The target is an N-acetyltransferase domain-containing protein from Sphingomonadaceae.

Target sequence: MRMPAHVDFQKRPRSIETRLDDGTTICFRPIRPSDEQAIERGIRELSDHSRYLRFFSSFKSAPPSVIERLSAVDGFDHIAWGAVMTGEEGSPPSAAAHAIRDGDNSNVADLAIAVLDQYHDRGIARLLLAALILDCRTAGFTQLKFDILHRNKPAIVLVKSLGASTYSAAGIAMTYSLDVGETLSRLQAMTEPRGLADVFAAFGSA

Starting minibinder: MIKFEVDVKEEKFEKKKKIVEDLVEQYSKRYGEIKVKIEYKDNKMYVEFFGKNKEGIEHLKLFLRWIGL

The two are predicted to dock like this:
């Protein structure tokens, strides 16, 4: 679906404050290159199981070259958003999502998301993906791909709820495809988490 | 099936090659020895993996694809 011509989609919000359905305040913001140490720390804080599901490996720390790659956010070829729990002492980080362009000059990005284990099942993934995918649309992406291990049932349920189709199968994983416009239409129509309305408003009013 | 090619601009090749080499080393510690052959020609990088643990190589390939390879 095309945005109306009068909407200023050139502006990207610096941060989005909202609430989880349980009332806890949460903030979403773009990740910056200066967040390199936080990215490295977040990978270590994932459980071994979650790290395996997300990175297809049980390594505790990524090589420095990989951390550098994940920190090379530029808002165009590499878009990333993070979540911090502003309603909790110390405003701890809870989640991050990345979209990285699949090859030069492609309108396709490869998507990944991780939510720290203690914050699962609170609607954070949908809120974070809404912000990420809205930002991806501004950058011109039309399709997102998401490689999911067959055993990662929660991730499969999530992407299917967003209207994902199967793109290809590769042994241990399935690649799902999300149409950016259709996915955003589905997210915008959802009544839960209620904070989705705040995310869409932030991009429409920015 | 344990090889791929990807469009890579010449100025980006050395960084992408380094990432592949670093991940091969790390995955080899977990899944047993994995060797890699990397060639570059006409804005394409050609990557081929060798090793006995096919599942480990599949995991490595999925990760590489996500980070832009």
């Amino acid at each position: 679906m095309r945005m109306p011509a009068h909407v200023d989609f050139q502006k990207r919000p610096r941060s989005i404050e909202t609430r989880l359905d349980d009332g806890t305040t949460i903030c979403f913001r773009p990740i910056r290159p200066s967040d390199e140490q936080a990215i490295e720390r977040g990978i270590r804080e994932l459980s071994d199981h979650s790290r395996y599901l997300r990175f297809f490996s049980s390594f505790k720390s990524a090589p420095p070259s990989v951390i550098e790659r994940l920190s090379a956010v530029d808002g165009f070829d590499h878009i990333a958003w993070g979540a911090v729990m502003t309603g909790e002492e110390g405003s701890p980080p809870s989640a991050a999502a990345h979209a990285i362009r699949d090859g030069d000059n492609s309108n396709v990005a490869d998507l990944a998301i991780a939510v720290l284990d203690q914050y699962h099942d609170r609607g954070i993934a949908r809120l974070l993906l809404a912000a990420l995918i809205l930002d991806c649309r501004t950058a011109g992406f039309t399709q997102l791909k998401f490689d999911i291990l067959h055993r990662n049932k929660p991730a499969i349920v999530l992407v299917k709820s967003l209207g994902a189709s199967t793109y290809s199968a590769a042994g241990i994983a399935m690649t799902y495809s999300l149409d950016v416009g259709e996915t955003l239409s589905r997210l915008q129509a959802m009544t839960e988490p209620r904070g989705l309305a705040d995310v869409f408003a932030a991009f429409g009013s920015a | 099936m344990i090889k791929f090619e990807v469009d890579v601009k010449e100025e980006k090749f050395e960084k992408k090659k380094k990432i592949v080499e670093d991940l091969v080393e790390q995955y080899s510690k977990r899944y047993g020895e994995i060797k890699v052959k990397i060639e570059y020609k006409d804005n394409k990088m050609y990557v081929e993996f060798f090793g006995k643990n096919k599942e480990g190589i599949e995991h490595l390939k999925l990760f590489l694809r996500w980070i832009g390879l």

Every structure and every effect on binding described here comes from computational prediction, not from measurement.

The first mutant changes His59 to Leu in the binder's second helix, and computed binding goes up. His59 hydrogen-bonds to the target's Tyr52 and lies against its Tyr52, Phe56 and Ile172. Leucine gives up the hydrogen bond but keeps the same neighbors, which suggests that this greasy patch values nonpolar contact more than the bond. Leu59 joins the baseline, the best design so far.

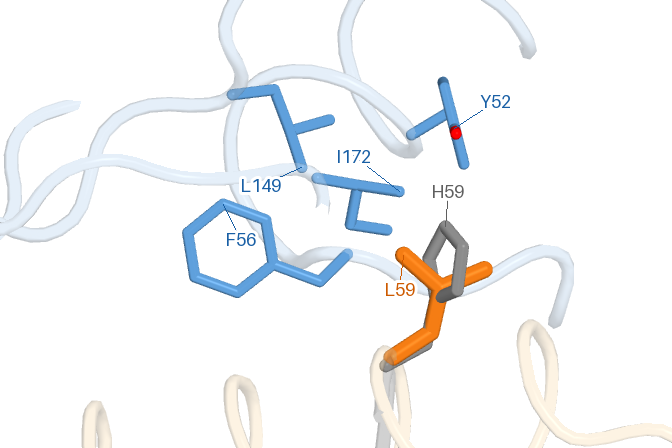
His59 to Leu beside the target's Tyr52, Phe56 and Ile172, with the old side chain gray, the new one orange and target residues blue. Throughout, dashed lines are the polar contacts of just the one model drawn; the discussion ignores those that don't recur across predictions.

Changing Glu55 to Tyr, a turn earlier in that helix, is predicted to impair binding. The glutamate only grazes the target's Tyr52 and Ile172, while the tyrosine hydrogen-bonds to the former and rests on the latter. The binder's Arg30 does lose touch with the target's Ser58, but the contacts don't really explain the drop. Glu55 stays.

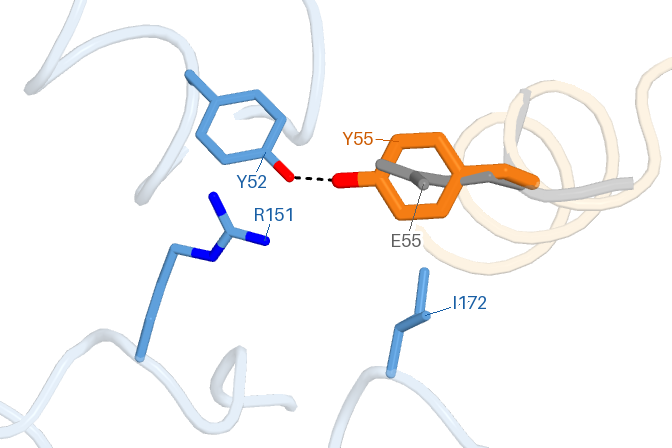
Glu55 to Tyr near the target's Tyr52, Arg151 and Ile172.

With Asp7 to Asn and Gln26 to Met together, predicted binding is improved. Position 7, on the binder's first strand, has no steady target contact either way. In the first helix, Gln26 touches the target's Phe59, and methionine reaches both Phe59 and Pro63. A flexible, nonpolar side chain plausibly suits those rings, though the two replacements aren't tested separately. Both are kept.

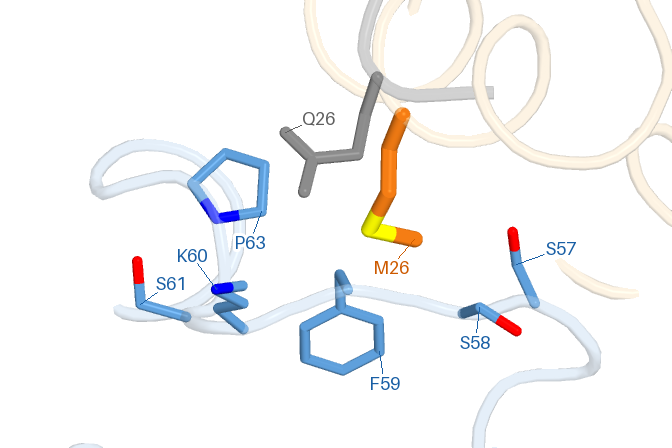
Gln26 to Met by the target's Phe59 and Pro63.

Next come Lys15 to Glu and Ile67 to Asn, and computed binding goes down sharply. Lys15, in the first helix, forms a salt bridge with the target's Glu68, which a glutamate cannot do. Ile67, at the end of the second helix, makes a backbone hydrogen bond to the target's Arg69, whereas asparagine hardly reaches that residue. Either loss could be responsible, and neither replacement is kept.

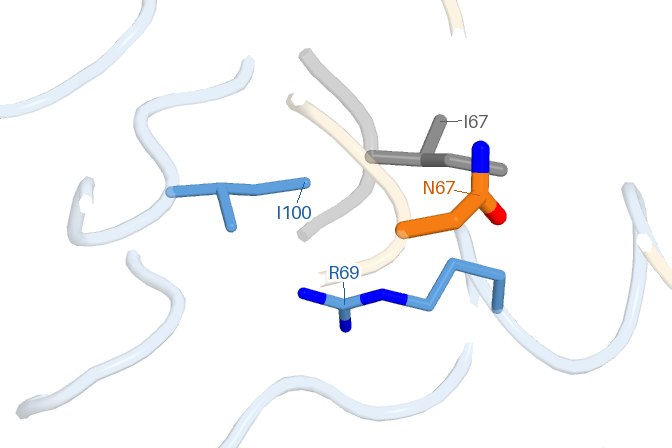
Ile67 to Asn near the target's Arg69 and Ile100.

The mutant with Leu59 to Met and Arg65 to Gln is expected to be a much weaker binder. Methionine covers the target's Phe56 and Ile172, as leucine does, and adds Tyr52. In the baseline, Arg65 sits near the target's like-charged Lys145, and glutamine merely brushes the target's Asp110. Nothing there looks very harmful, but in the starting model Arg65 pairs with the target's Asp147, so losing that option may matter. The baseline stands.

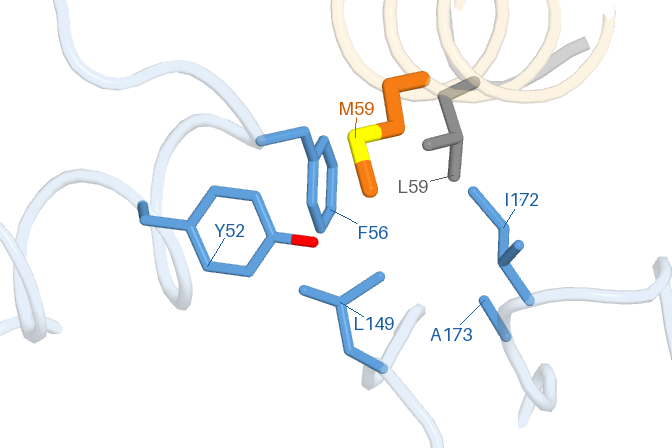
Leu59 to Met among the target's Tyr52, Phe56 and Ile172.

Combining Lys18 to Asp, Leu23 to Phe and Tyr31 to Glu, all in the first helix, is predicted to be strongly deleterious. Beforehand, Lys18 grazes the target's Ser65, Leu23 leans on its Val66, and Tyr31 hydrogen-bonds to the backbone of its Phe56. The mutant can't be placed reliably on the target, so there are no new contacts to compare and no way to assign blame. All three are dropped.

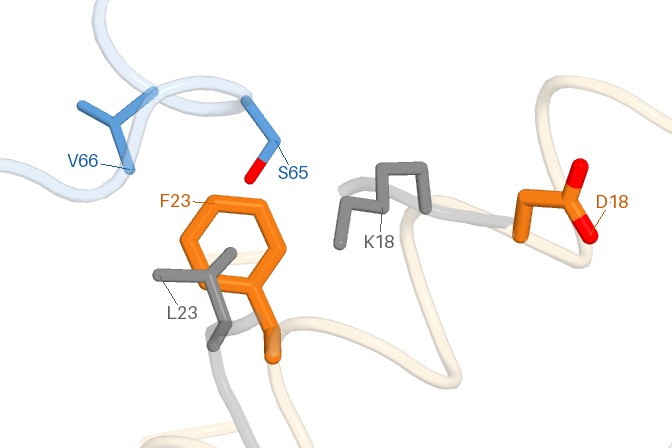
Leu23 to Phe and Lys18 to Asp, with the target's Ser65 and Val66.

For Tyr27 to Val, Leu59 to His and Leu62 to Phe, predicted binding is greatly reduced. Tyr27, in the first helix, hydrogen-bonds to the backbone of the target's Phe55 and lies along its Phe56 and Ser57. Valine is shorter, has no hydroxyl and only just reaches Ser57. His59 regains its bond to the target's Tyr52, and Phe62 spreads over the target's Phe56, Asp147, Ala170, Ile172 and Ala173, where leucine made only light contact. Those gains evidently don't compensate. Losing the tyrosine is a likely cost, as is undoing the first mutant, and the set is discarded.

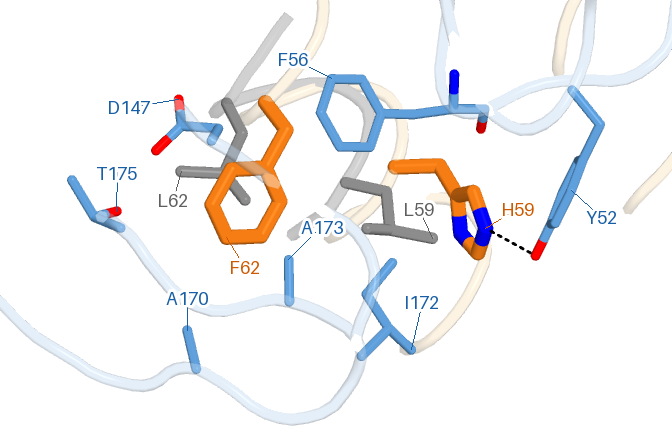
Leu59 to His and Leu62 to Phe near the target's Tyr52, Phe56, Asp147 and Ile172.

Pairing Leu23 to Phe with Glu55 to Lys sends computed binding far down. The larger ring at 23 meets the target's Pro63 instead of Val66, and the binder shifts, pulling its Ile19 and Asp22 away from their partners. Lys55 touches the target's Ile172 but brings a positive charge close to its Arg151. Crowding and repulsion are both plausible causes, and the baseline is retained.

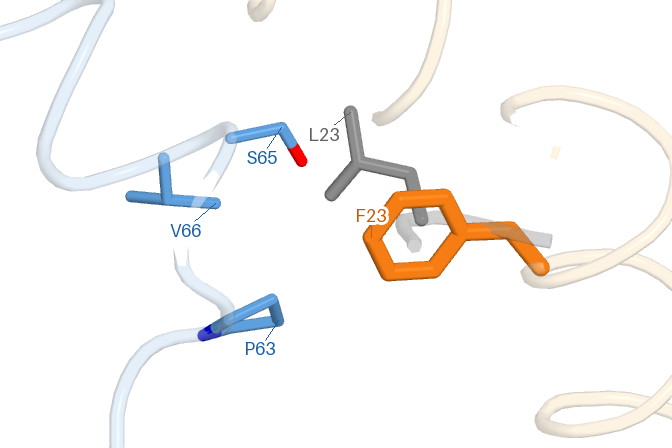
Leu23 to Phe beside the target's Pro63, Ser65 and Val66.

Leu59 to Glu plus Phe63 to Glu is predicted to impair binding severely. Glu59 still touches the target's Phe56 and Ile172 and gains a hydrogen bond to its Tyr52. Glu63, a turn along the second helix, sits against the target's Phe55 as the phenylalanine did. The neighbors hardly change, so the likely problem is the cost of stripping water from carboxylates on an aromatic surface. Neither is carried forward.

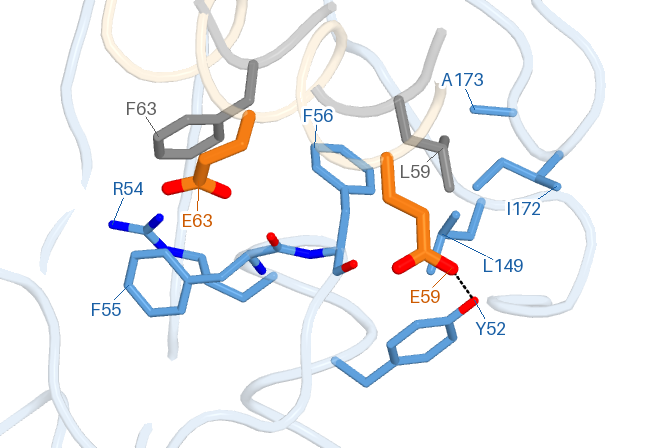
Leu59 to Glu and Phe63 to Glu facing the target's Tyr52, Phe55 and Phe56.

The mutant carrying Ile2 to Val, Trp66 to Ser and Ile67 to Val is expected to be a stronger binder. Position 2, on the first strand, has no steady target contact. Trp66 reaches across the target's Arg54, Leu70, His98, Ile100 and Asp110 through Ala112. Serine abandons most of that, instead hydrogen-bonding to Arg54 and touching Phe56. Val67 keeps the backbone bond to the target's Arg69 and picks up its Leu70. Smaller side chains may let the helix end settle better, although no single replacement can be credited. This becomes the baseline.

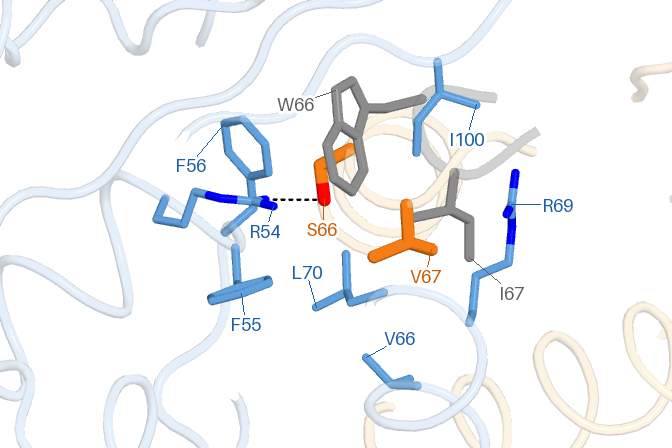
Trp66 to Ser and Ile67 to Val near the target's Arg54, Phe56, Arg69 and Leu70.

Tyr40 to Arg, on the second strand, together with Leu69 to Val, at the binder's C-terminus, is predicted to be beneficial. Neither position contacts the target steadily, before or after. Elsewhere, the binder's Val67 gains the target's Phe55 and the binder's Gly68 makes a backbone hydrogen bond to the target's Arg69, while Leu23 loses its contact. The effect seems to be indirect, and both replacements are kept.

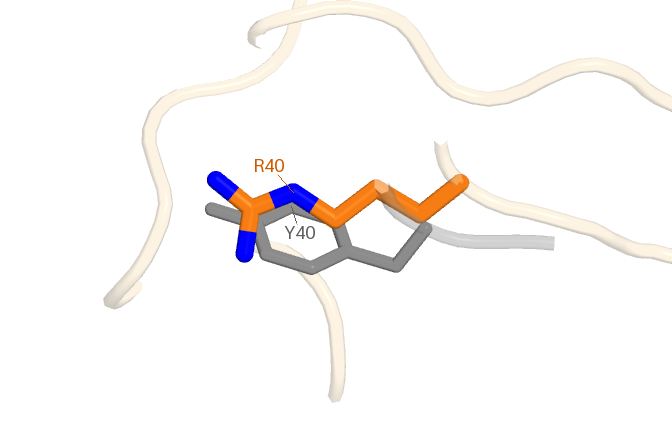
Tyr40 to Arg, with no target residue close enough to draw.

With Val67 to Lys and Gly68 to Met, computed binding goes down steeply. Lysine leaves valine's place against the target's Phe55 and Leu70 and ends up by its Phe56 and Ala112, close to the like-charged Arg54. Met68 reaches the target's Leu70, but the backbone bonds from both positions to its Arg69 disappear, as do those from the binder's Ser66 to Arg54. This tail probably fits poorly with long or positive side chains. The baseline is unchanged.

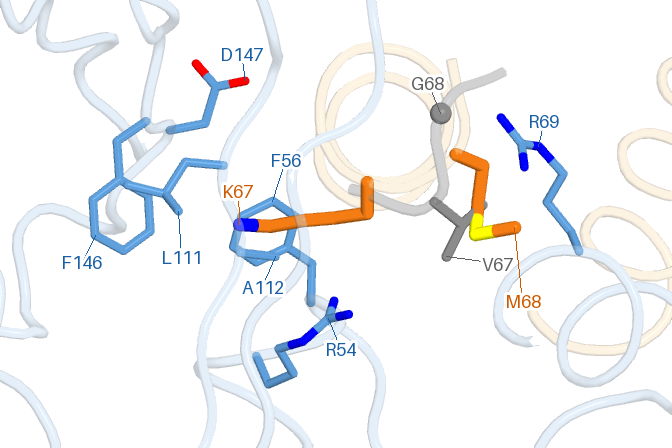
Val67 to Lys and Gly68 to Met near the target's Arg54, Phe56 and Arg69.

Lys18 to Arg with Phe63 to Pro is predicted to be highly deleterious. Arginine makes firmer contact with the target's Ser65 than lysine does. Phe63, however, by now nestles among the target's Phe55, Ser57, Phe59 and Val66, and proline only skims that site. Proline also lacks the backbone NH that a helix relies on, so it is the likelier culprit. Both are rejected.

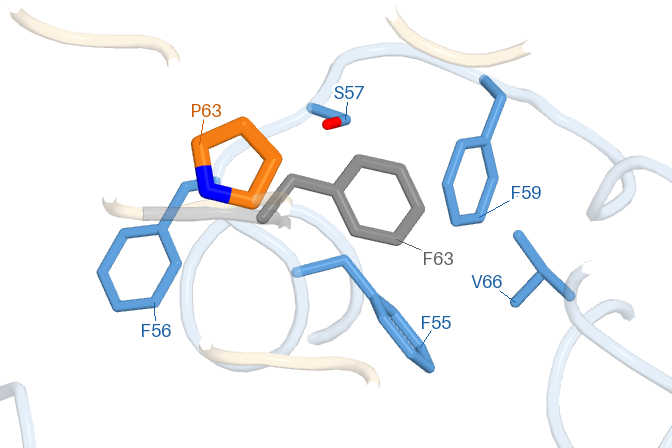
Phe63 to Pro among the target's Phe55, Ser57, Phe59 and Val66.

For Asn7 to Ser, predicted binding is essentially unchanged. Asn7 now rests against the target's Gly103, and serine makes only glancing contact with Gly103 and Asp104. That loop contact appears to contribute little. Asn7 remains.

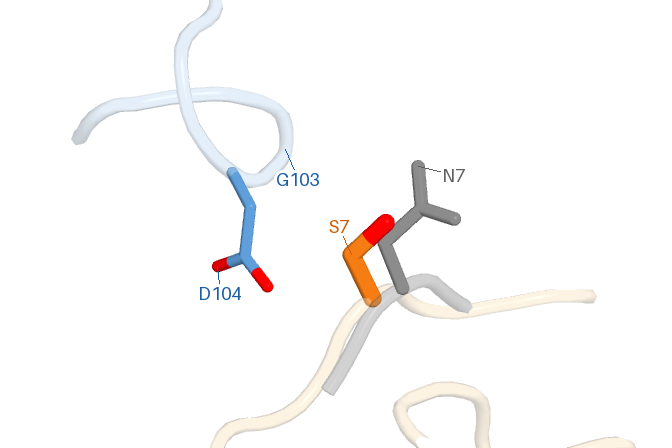
Asn7 to Ser by the target's Gly103 and Asp104.

Changing Ile19 to Thr gives what is expected to be a weaker binder. From the first helix, isoleucine spans the target's Ser65 and Arg69, while threonine keeps only Arg69. A smaller, more polar side chain presumably covers this target helix less well, and new contacts elsewhere don't make up for it. Ile19 stays.

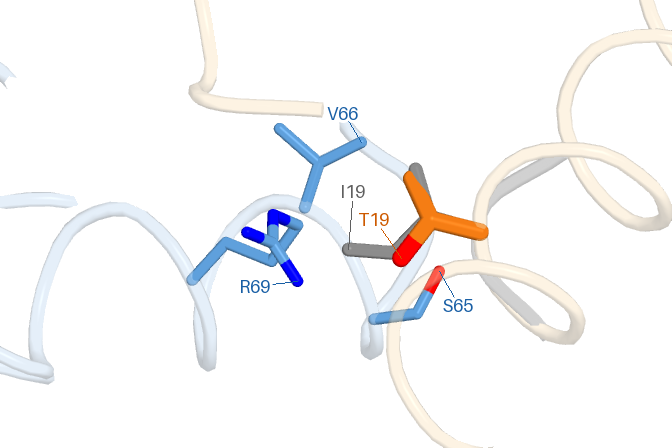
Ile19 to Thr against the target's Ser65, Val66 and Arg69.

Returning Val67 to Ile is predicted to be neutral. Isoleucine preserves the contacts with the target's Phe55 and Leu70 and the backbone bond to its Arg69, and adds packing against Val66 and Arg69. Either branched hydrophobic residue seems to serve, which hints that valine was not the main source of the earlier three-replacement gain. The baseline keeps Val67.

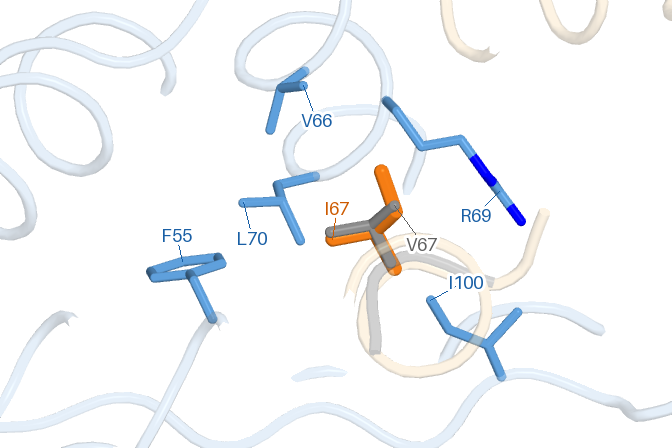
Val67 to Ile among the target's Phe55, Val66, Arg69 and Leu70.

With Arg65 to Leu, Ser66 to Phe and Val67 to Gly, predicted binding is heavily reduced. In this baseline Arg65 forms a salt bridge with the target's Asp147 and a hydrogen bond to its Thr175, and leucine makes no steady contact. Phe66 touches the target's Phe56 and Asp147 but loses serine's bonds to Arg54. Gly67 bonds to Arg54 through its backbone, yet gives up the target's Phe55, Leu70 and Arg69. The binder shifts, probably because several anchors go at once, and none of these is kept.

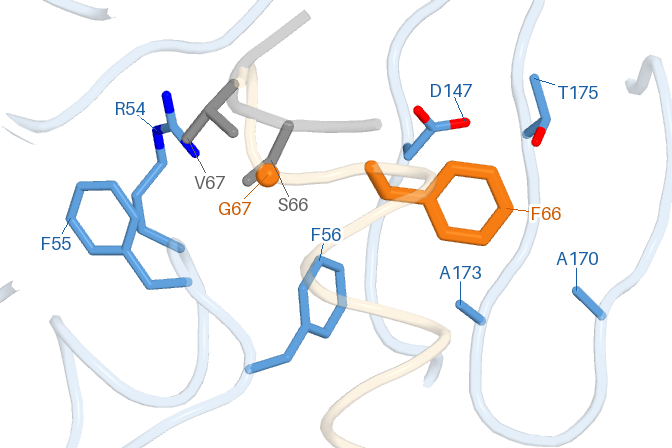
Ser66 to Phe and Val67 to Gly near the target's Arg54, Phe55, Phe56 and Asp147.

The best design overall is the eleventh mutant, which differs from the start by Val2, Asn7, Met26, Arg40, Leu59, Ser66, Val67 and Val69. Its modelled interface is confident, and it is predicted to bind far better than the starting design.

Final sequence: MVKFEVNVKEEKFEKKKKIVEDLVEMYSKRYGEIKVKIERKDNKMYVEFFGKNKEGIELLKLFLRSVGV

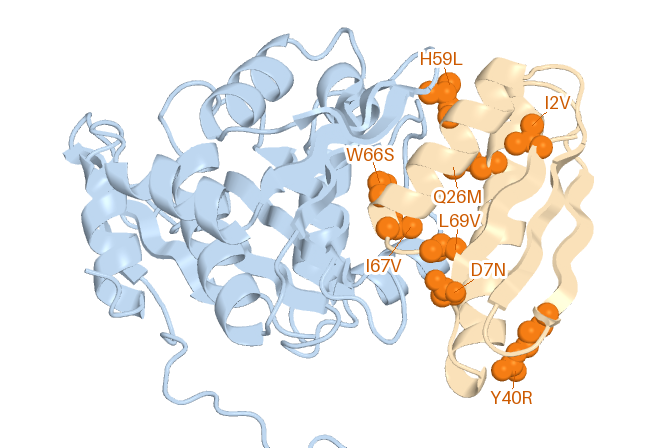
The final complex, with the target pale blue, the binder pale orange and side chains that differ from the start as orange spheres.

The predictions favor a binder whose two helices present nonpolar side chains to the target's aromatic stretch from Tyr52 to Phe59 and its neighbors. On the binder, that means leucine at 59 and 62, phenylalanine at 63, methionine at 26, isoleucine at 19, and valine or isoleucine at 67. The favored polar partners are Tyr27 for the target backbone around Phe56, Lys15 for the target's Glu68, Arg65 for its Asp147, and a small Ser66 for its Arg54, with the backbone of binder residues 67 and 68 free to meet the target's Arg69.

The predictions disfavor tyrosine at binder position 55 and threonine at 19. On the less direct evidence of combined replacements, they also argue against carboxylates at 59 and 63, proline in the second helix, phenylalanine at 23, and lysines near the target's Arg54 or Arg151. Extra contacts alone don't reliably raise computed binding here, and matching each side chain's size and polarity to its patch seems to count for more.